Engineer: This site on an archaeal PemK/MazF family toxin, from a type II toxin-antitoxin system, mixes oily side chains with polar backbone groups and basic residues. How does a binder cover the oily surface while leaving the polar groups satisfied?

The target is: MERSIDYEKGDVVIFQFPFSEGEKSKKRPSLVVAKLKGNSVILCQITGQPRPDLNILELKRKEFQSGGISRDSYIRPSVLFTINKSRINYKAGKLKQEKIKEVEKELVKIFTK

The starting minibinder, 63 residues long, is: MTDQEFIDLIDLLRKLGASPKQVLRALIISGRVADGRSKKEAEKRIKRFAKNNPKVMEELFRQ

In silico complex, binder last:
Amino acid sequence: MERSIDYEKGDVVIFQFPFSEGEKSKKRPSLVVAKLKGNSVILCQITGQPRPDLNILELKRKEFQSGGISRDSYIRPSVLFTINKSRINYKAGKLKQEKIKEVEKELVKIFTK
Amino acid sequence: MTDQEFIDLIDLLRKLGASPKQVLRALIISGRVADGRSKKEAEKRIKRFAKNNPKVMEELFRQ
């Protein structure tokens, strides 16, 4: 397949995030954590800087099954949002299953506590 | 975001066990991303959604 617009859980996608403290209007990676009906996906924020959030996870470049990001980053499972897939600029990569499961466990902890 | 997109997001988050506060946070962030507007304008859109969809909001806070 030369191109796919069908994003799946574990994909890291790039889109222009309009509201970021200190980094407005910049393209940002985000992790697909679920698909919605129609053309929308639920994303989890990825940031280049540690934040004071509970449950923040390190994301190392080595944890990508395919593709990647330019530097080690952090996943913020407490920051979820949705966008229409048409807003995604491109897929940067996909995480290894072990890392996807780690994120899912953290999401469960957040939602069950 | 359309009302249906908000409904779909609420439904999935509730199935995942999200609290009403967590759902509202996700709606605010999603509205800001979709509309490219301030937090206050996103909150205004969510208030309009809630006014137009009171049963969805009632169900959300039933937990």

Analyst: All the structures and binding outcomes here are computational estimates, and none has been measured. Each variant is compared with the reference, meaning the best design so far.

Engineer: What does R37N, in a binder loop, do?

Analyst: The predicted effect is neutral. Neither the long, charged arginine nor the shorter, uncharged asparagine keeps a lasting contact with the target, which probably explains the indifference. The starting design remains the reference.

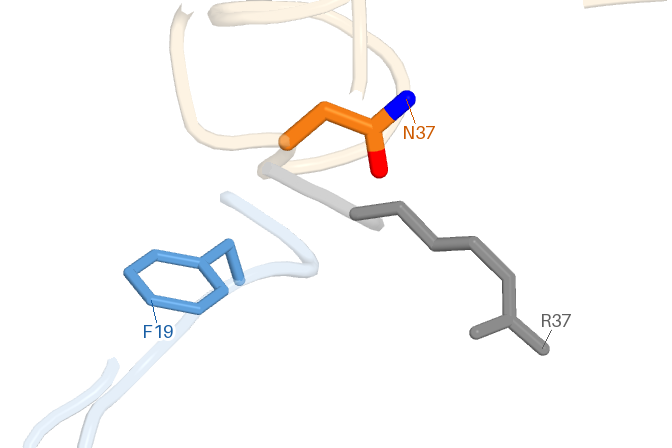
R37N near target F19, with the old side chain in gray, the new one in orange and the target in blue. These views use one predicted model apiece and draw its polar contacts as dashes; the discussion ignores those that don't recur across predictions.

Engineer: And S30T, in the binder's second helix?

Analyst: It scores below the reference. The serine rests against target F81 and T82 and hydrogen-bonds to the T82 backbone. Threonine keeps the hydroxyl and adds a methyl, but this variant has no reliable bound arrangement, so the contacts leave the loss unexplained.

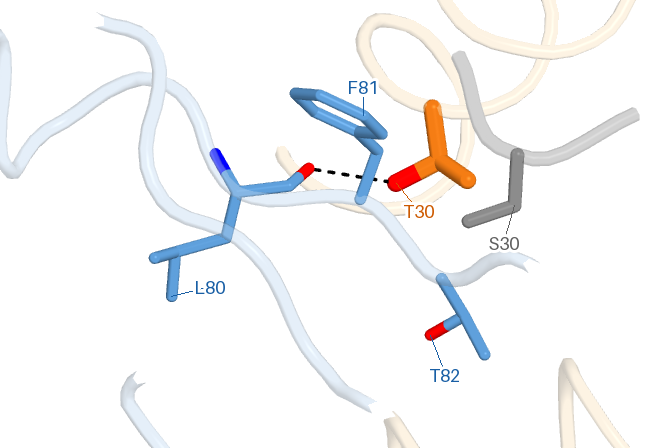
S30T with target L80, F81 and T82.

Engineer: How does L16K fare in the first helix?

Analyst: It is predicted to weaken binding. The leucine lies against target F111, and with lysine the binder cannot be placed with confidence. A charged tip is plausibly a poor substitute for branched hydrocarbon on this oily patch.

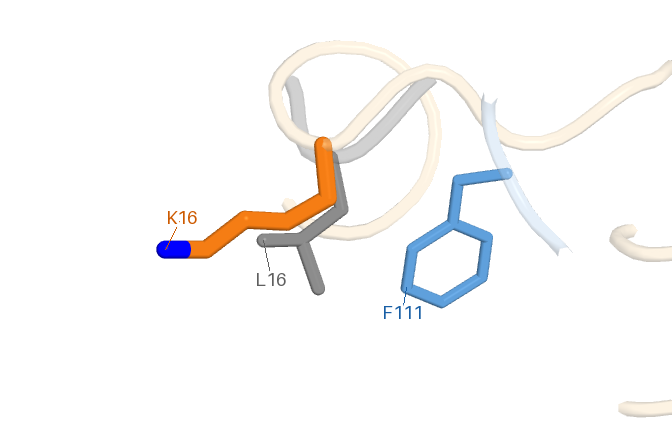
L16K beside target F111.

Engineer: What about L16Y at the same position?

Analyst: The predicted effect is negative here too. Leucine's contact with target F111 gives way to an uncertain complex. Since both lysine and tyrosine are longer and end in polar groups, the position may need something compact and wholly nonpolar. Binder L16 stays.

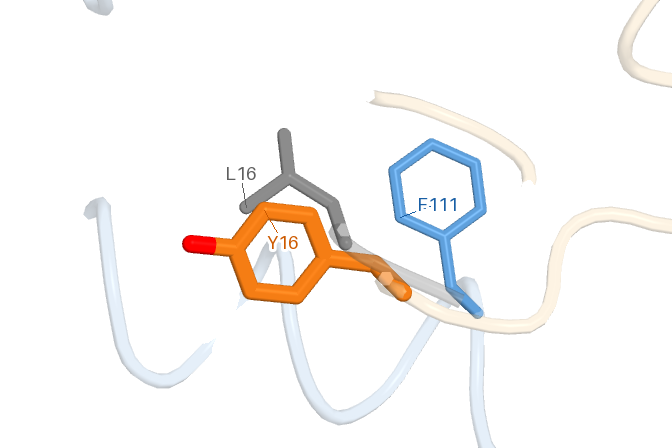
L16Y beside target F111.

Engineer: What happens with V33D, in the binder's second helix?

Analyst: That variant scores below the reference. The valine nestles among target F15, F17, F81 and I83, while its backbone hydrogen-bonds to target R87. Aspartate yields no dependable placement, probably because burying a carboxylate among oily groups costs it the surrounding water.

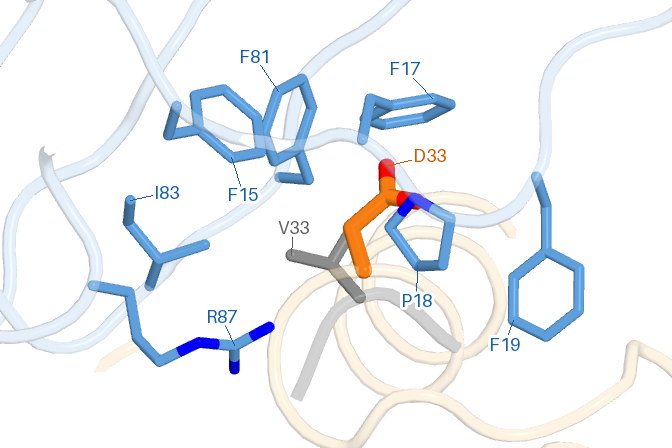
V33D, laid onto the earlier design's pose, with target F15, F17, P18, F19, F81, I83 and R87.

Engineer: And G17L, in the loop between those helices?

Analyst: This swap is expected to weaken binding. The glycine only grazes target F111, and the leucine variant has no clear docking position. The turn may need glycine's backbone freedom or lack room for a side chain, though the contacts cannot say which.

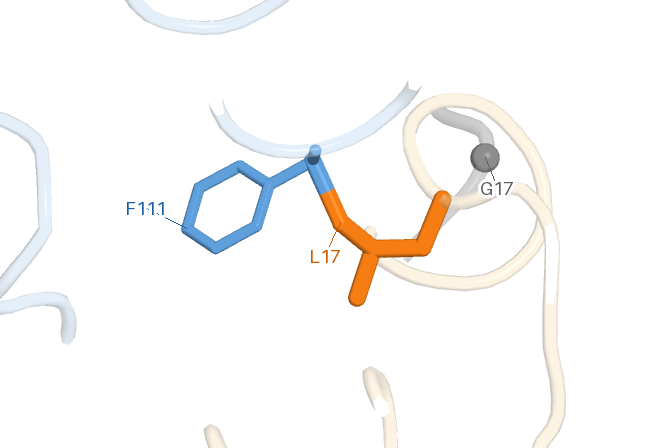
G17L near target F111.

Engineer: Suppose A18L in that loop comes together with R25S in the second helix?

Analyst: Together their predicted effect is negative. In the reference, binder A18 touches target F111, while binder R25 hydrogen-bonds to the backbone of target S78 and sits near the like charge of target R76. Serine would remove that repulsion, yet the variant's placement is unreliable. Neither swap can be blamed separately, and neither is kept.

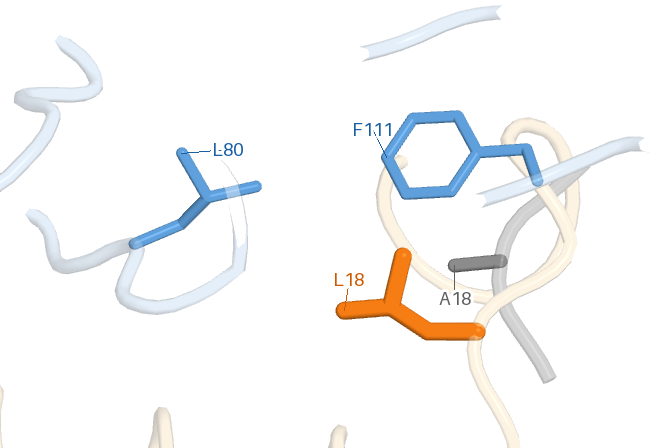
A18L with target L80 and F111.

Engineer: What does M1R do at the binder's amino terminus?

Analyst: It scores about level with the reference. Methionine leans on target T82, whereas arginine hydrogen-bonds to that residue's backbone. One interaction seems to replace another of similar worth, and methionine stays.

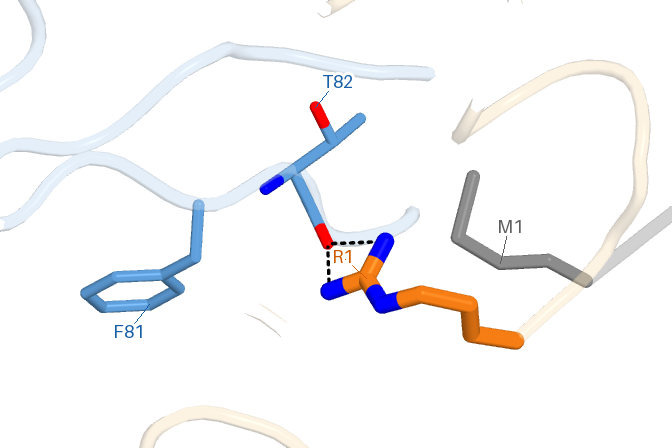
M1R with target F81 and T82.

Engineer: How about L12W, in the first helix?

Analyst: It is predicted to strengthen binding. Leucine touches target L36 and I42, and tryptophan keeps both while reaching target V33, A34 and L80. The broad indole ring appears to fill a hydrophobic surface that leucine only partly covers. Elsewhere, binder E5 meets target T82, binder A34 meets target F81, and binder R25 is no longer close to target R76. This variant becomes the reference.

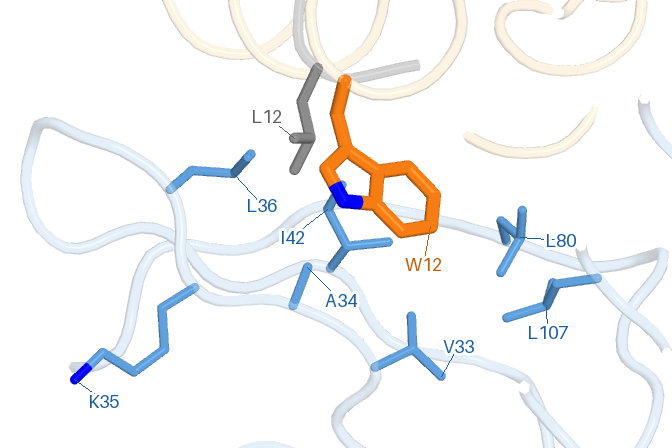
L12W with target V33, A34, K35, L36, I42, L80 and L107.

Engineer: And D8M, one helical turn earlier?

Analyst: Predicted binding is essentially unchanged. Aspartate and methionine both lie against target L36, so the oilier side chain finds no new partner. The binder keeps D8.

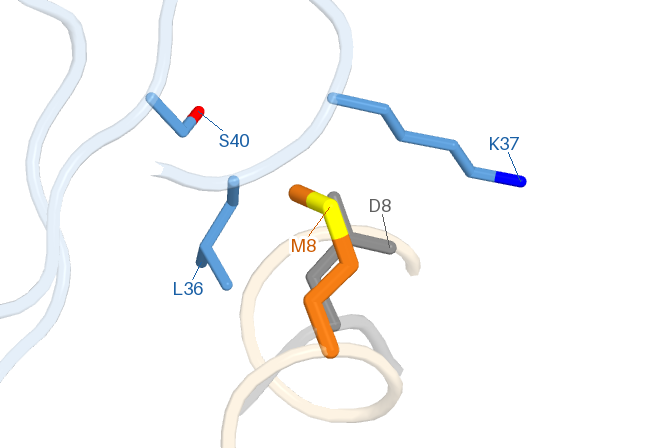
D8M with target L36, K37 and S40.

Engineer: Back in the second helix, what comes of S30E?

Analyst: The predicted effect is negative. Serine sits against target F81 and bonds to the backbone of target T82, while glutamate leaves the complex poorly defined. A longer, charged side chain may not fit where the helix runs so close to the target's strand.

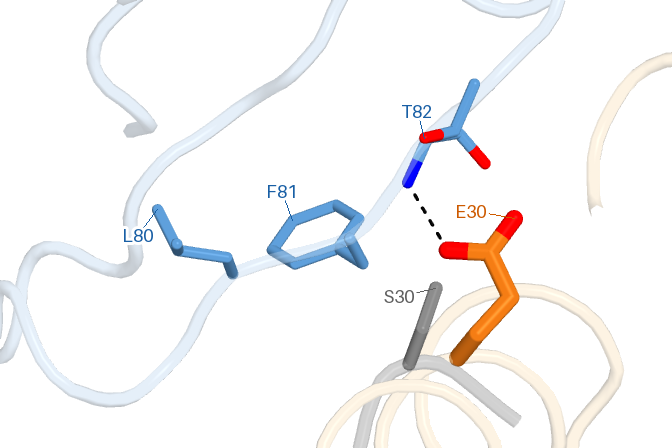
S30E with target L80, F81 and T82.

Engineer: What about L9M in the first helix, combined with S30T?

Analyst: The pair scores above the reference, and both swaps carry forward. Where leucine touches only target I42, the flexible methionine also reaches target L80, F81 and T82. Threonine retains serine's F81 contact and backbone bond, and adds packing against T82. Binder R25 bonds to the target S78 backbone and binder I29 meets F81, while binder E5 and A34 lose their contacts with T82 and F81.

Methionine's reach is an appealing explanation, given that S30T alone scores below the starting design. But the binder now carries W12, and neither swap is isolated in that setting.

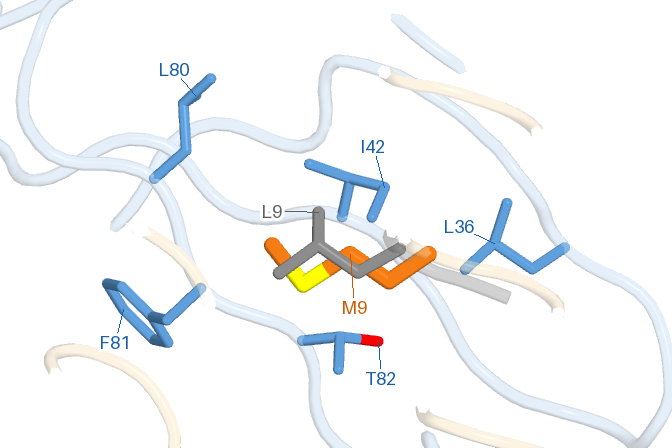
L9M with target L36, I42, L80, F81 and T82.

Engineer: Then what happens with M9L plus R25W?

Analyst: That combination is predicted to weaken binding. Leucine holds target I42 and T82 but gives up L80 and F81. Tryptophan loses arginine's bond to the target S78 backbone and finds no stable partner. Either loss could matter, and a new hydrogen bond from binder E5 to target S40 apparently does not compensate. The reference stands.

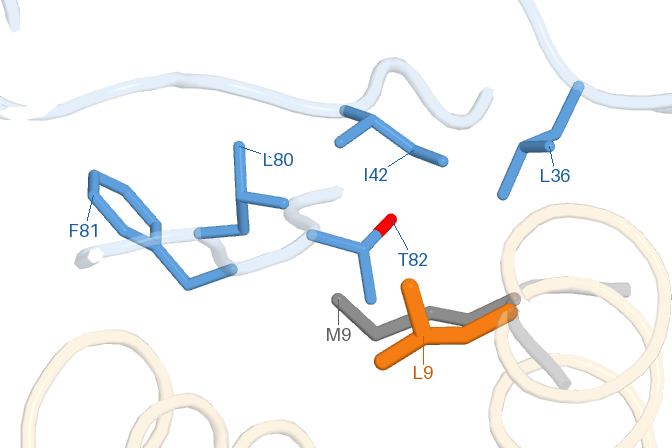
M9L with target L36, I42, L80, F81 and T82.

Engineer: How does A26R fare in the second helix?

Analyst: Its predicted effect is positive, making this the new reference. Alanine hardly reaches target L80. Arginine lies along target L80 and F111 and hydrogen-bonds to the target S78 backbone, a bond that binder R25 gives up. It likely suits this spot because its hydrocarbon stem can cover oily groups while its tip satisfies a polar one. Binder D35 also gains a salt bridge with target R87.

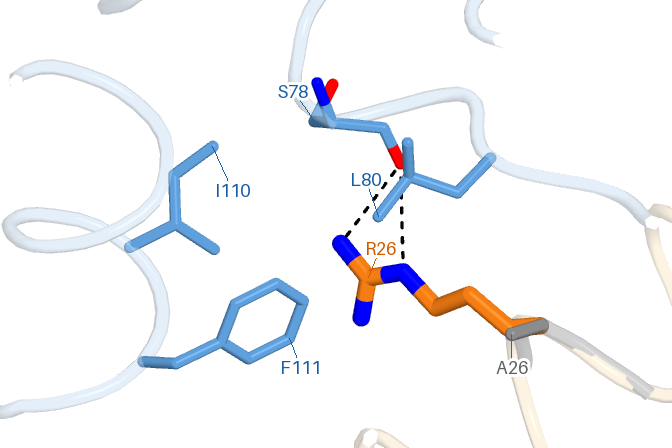
A26R with target S78, L80, I110 and F111.

Engineer: And A18V, in the connecting loop?

Analyst: It scores far below the reference. Valine extends alanine's contact with target F111 to V108 and T112, but the binder shifts. Binder M9 loses target F81 and T82, and binder W12 loses target L36, although binder E5 and D8 pick up target S40 and K37. The extra bulk seems to lever the first helix away from more valuable packing.

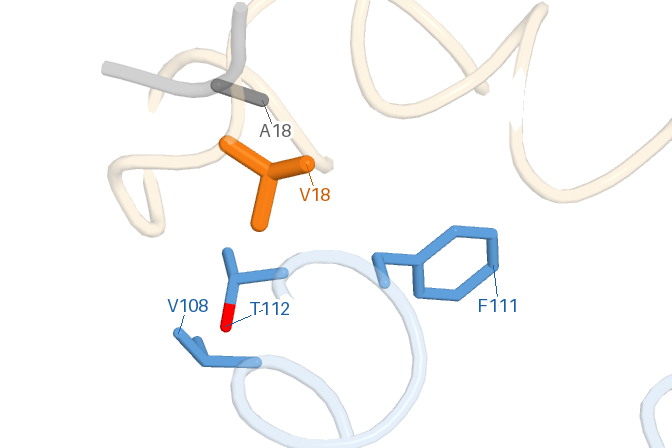
A18V, with the old binder laid onto the new pose, beside target V108, F111 and T112.

Engineer: What does L13I do in the first helix?

Analyst: It is predicted to weaken binding greatly. Both isomers touch target F111, yet with isoleucine, binder W12 and R26 both lose target L80. Branching nearer the backbone may disturb those neighbors, though the contacts only partly explain so large a drop. Leucine stays.

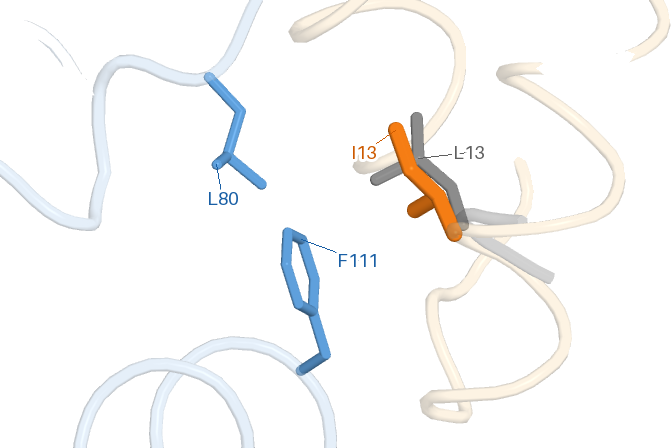
L13I with target L80 and F111.

Engineer: And A18R, back in the loop?

Analyst: The predicted effect is strongly negative, so alanine stays. It fits against target F111, whereas the arginine variant has no trustworthy bound position. Along with the valine variant and the pair containing leucine, this suggests that the position has little room to spare.

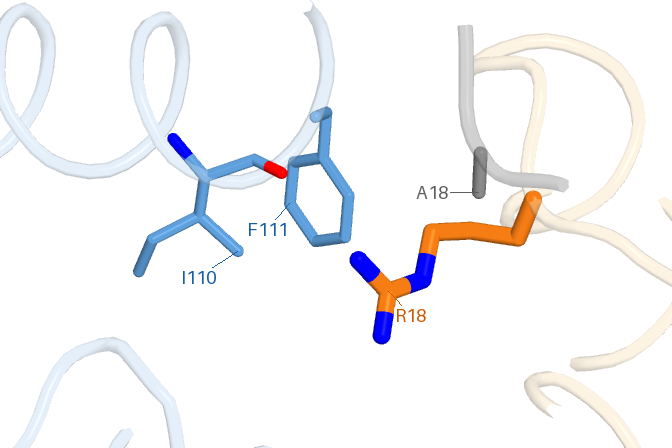
A18R with target I110 and F111.

Engineer: Which design comes out best overall?

Analyst: The one carrying L9M, L12W, A26R and S30T. It scores far above the start, and its interface is predicted with confidence.

Its sequence is: MTDQEFIDMIDWLRKLGASPKQVLRRLIITGRVADGRSKKEAEKRIKRFAKNNPKVMEELFRQ

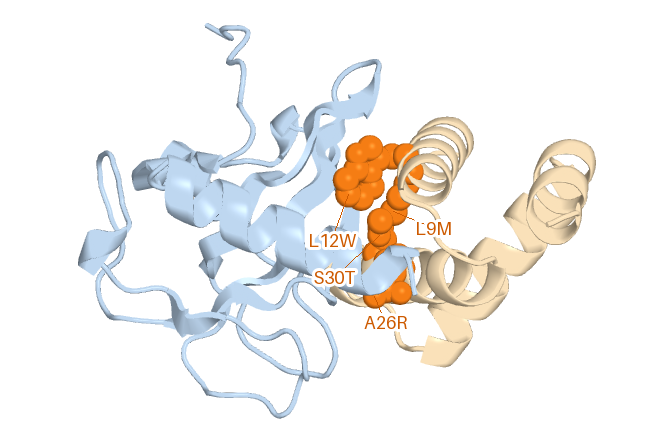
The final complex, with the target in pale blue, the binder in pale orange and side chains that differ from the start as orange spheres.

Engineer: So what does this target want from a binder?

Analyst: The predictions favor broad nonpolar cover of the target's strands: a large aromatic at binder position 12 over target V33, A34, L36, I42 and L80, and probably a flexible methionine at 9. Binder I29 and V33 extend that cover around target F81. Against target F111, they favor leucines at binder 13 and 16 and a small alanine at 18.

The favored polar contacts largely involve the target's backbone, with binder Q22 bonding to I110, R26 to S78, and a small hydroxyl residue at 30 to T82. Binder A34 and D35 engage target R87.

On the binder, the predictions argue against negative charge at 30 or 33, long polar-tipped residues at 16, added bulk at 17 or 18, and isoleucine at 13. The swaps at 1, 8 and 37 make little difference. A larger side chain is favored where it reaches new target surface while leaving the central packing intact.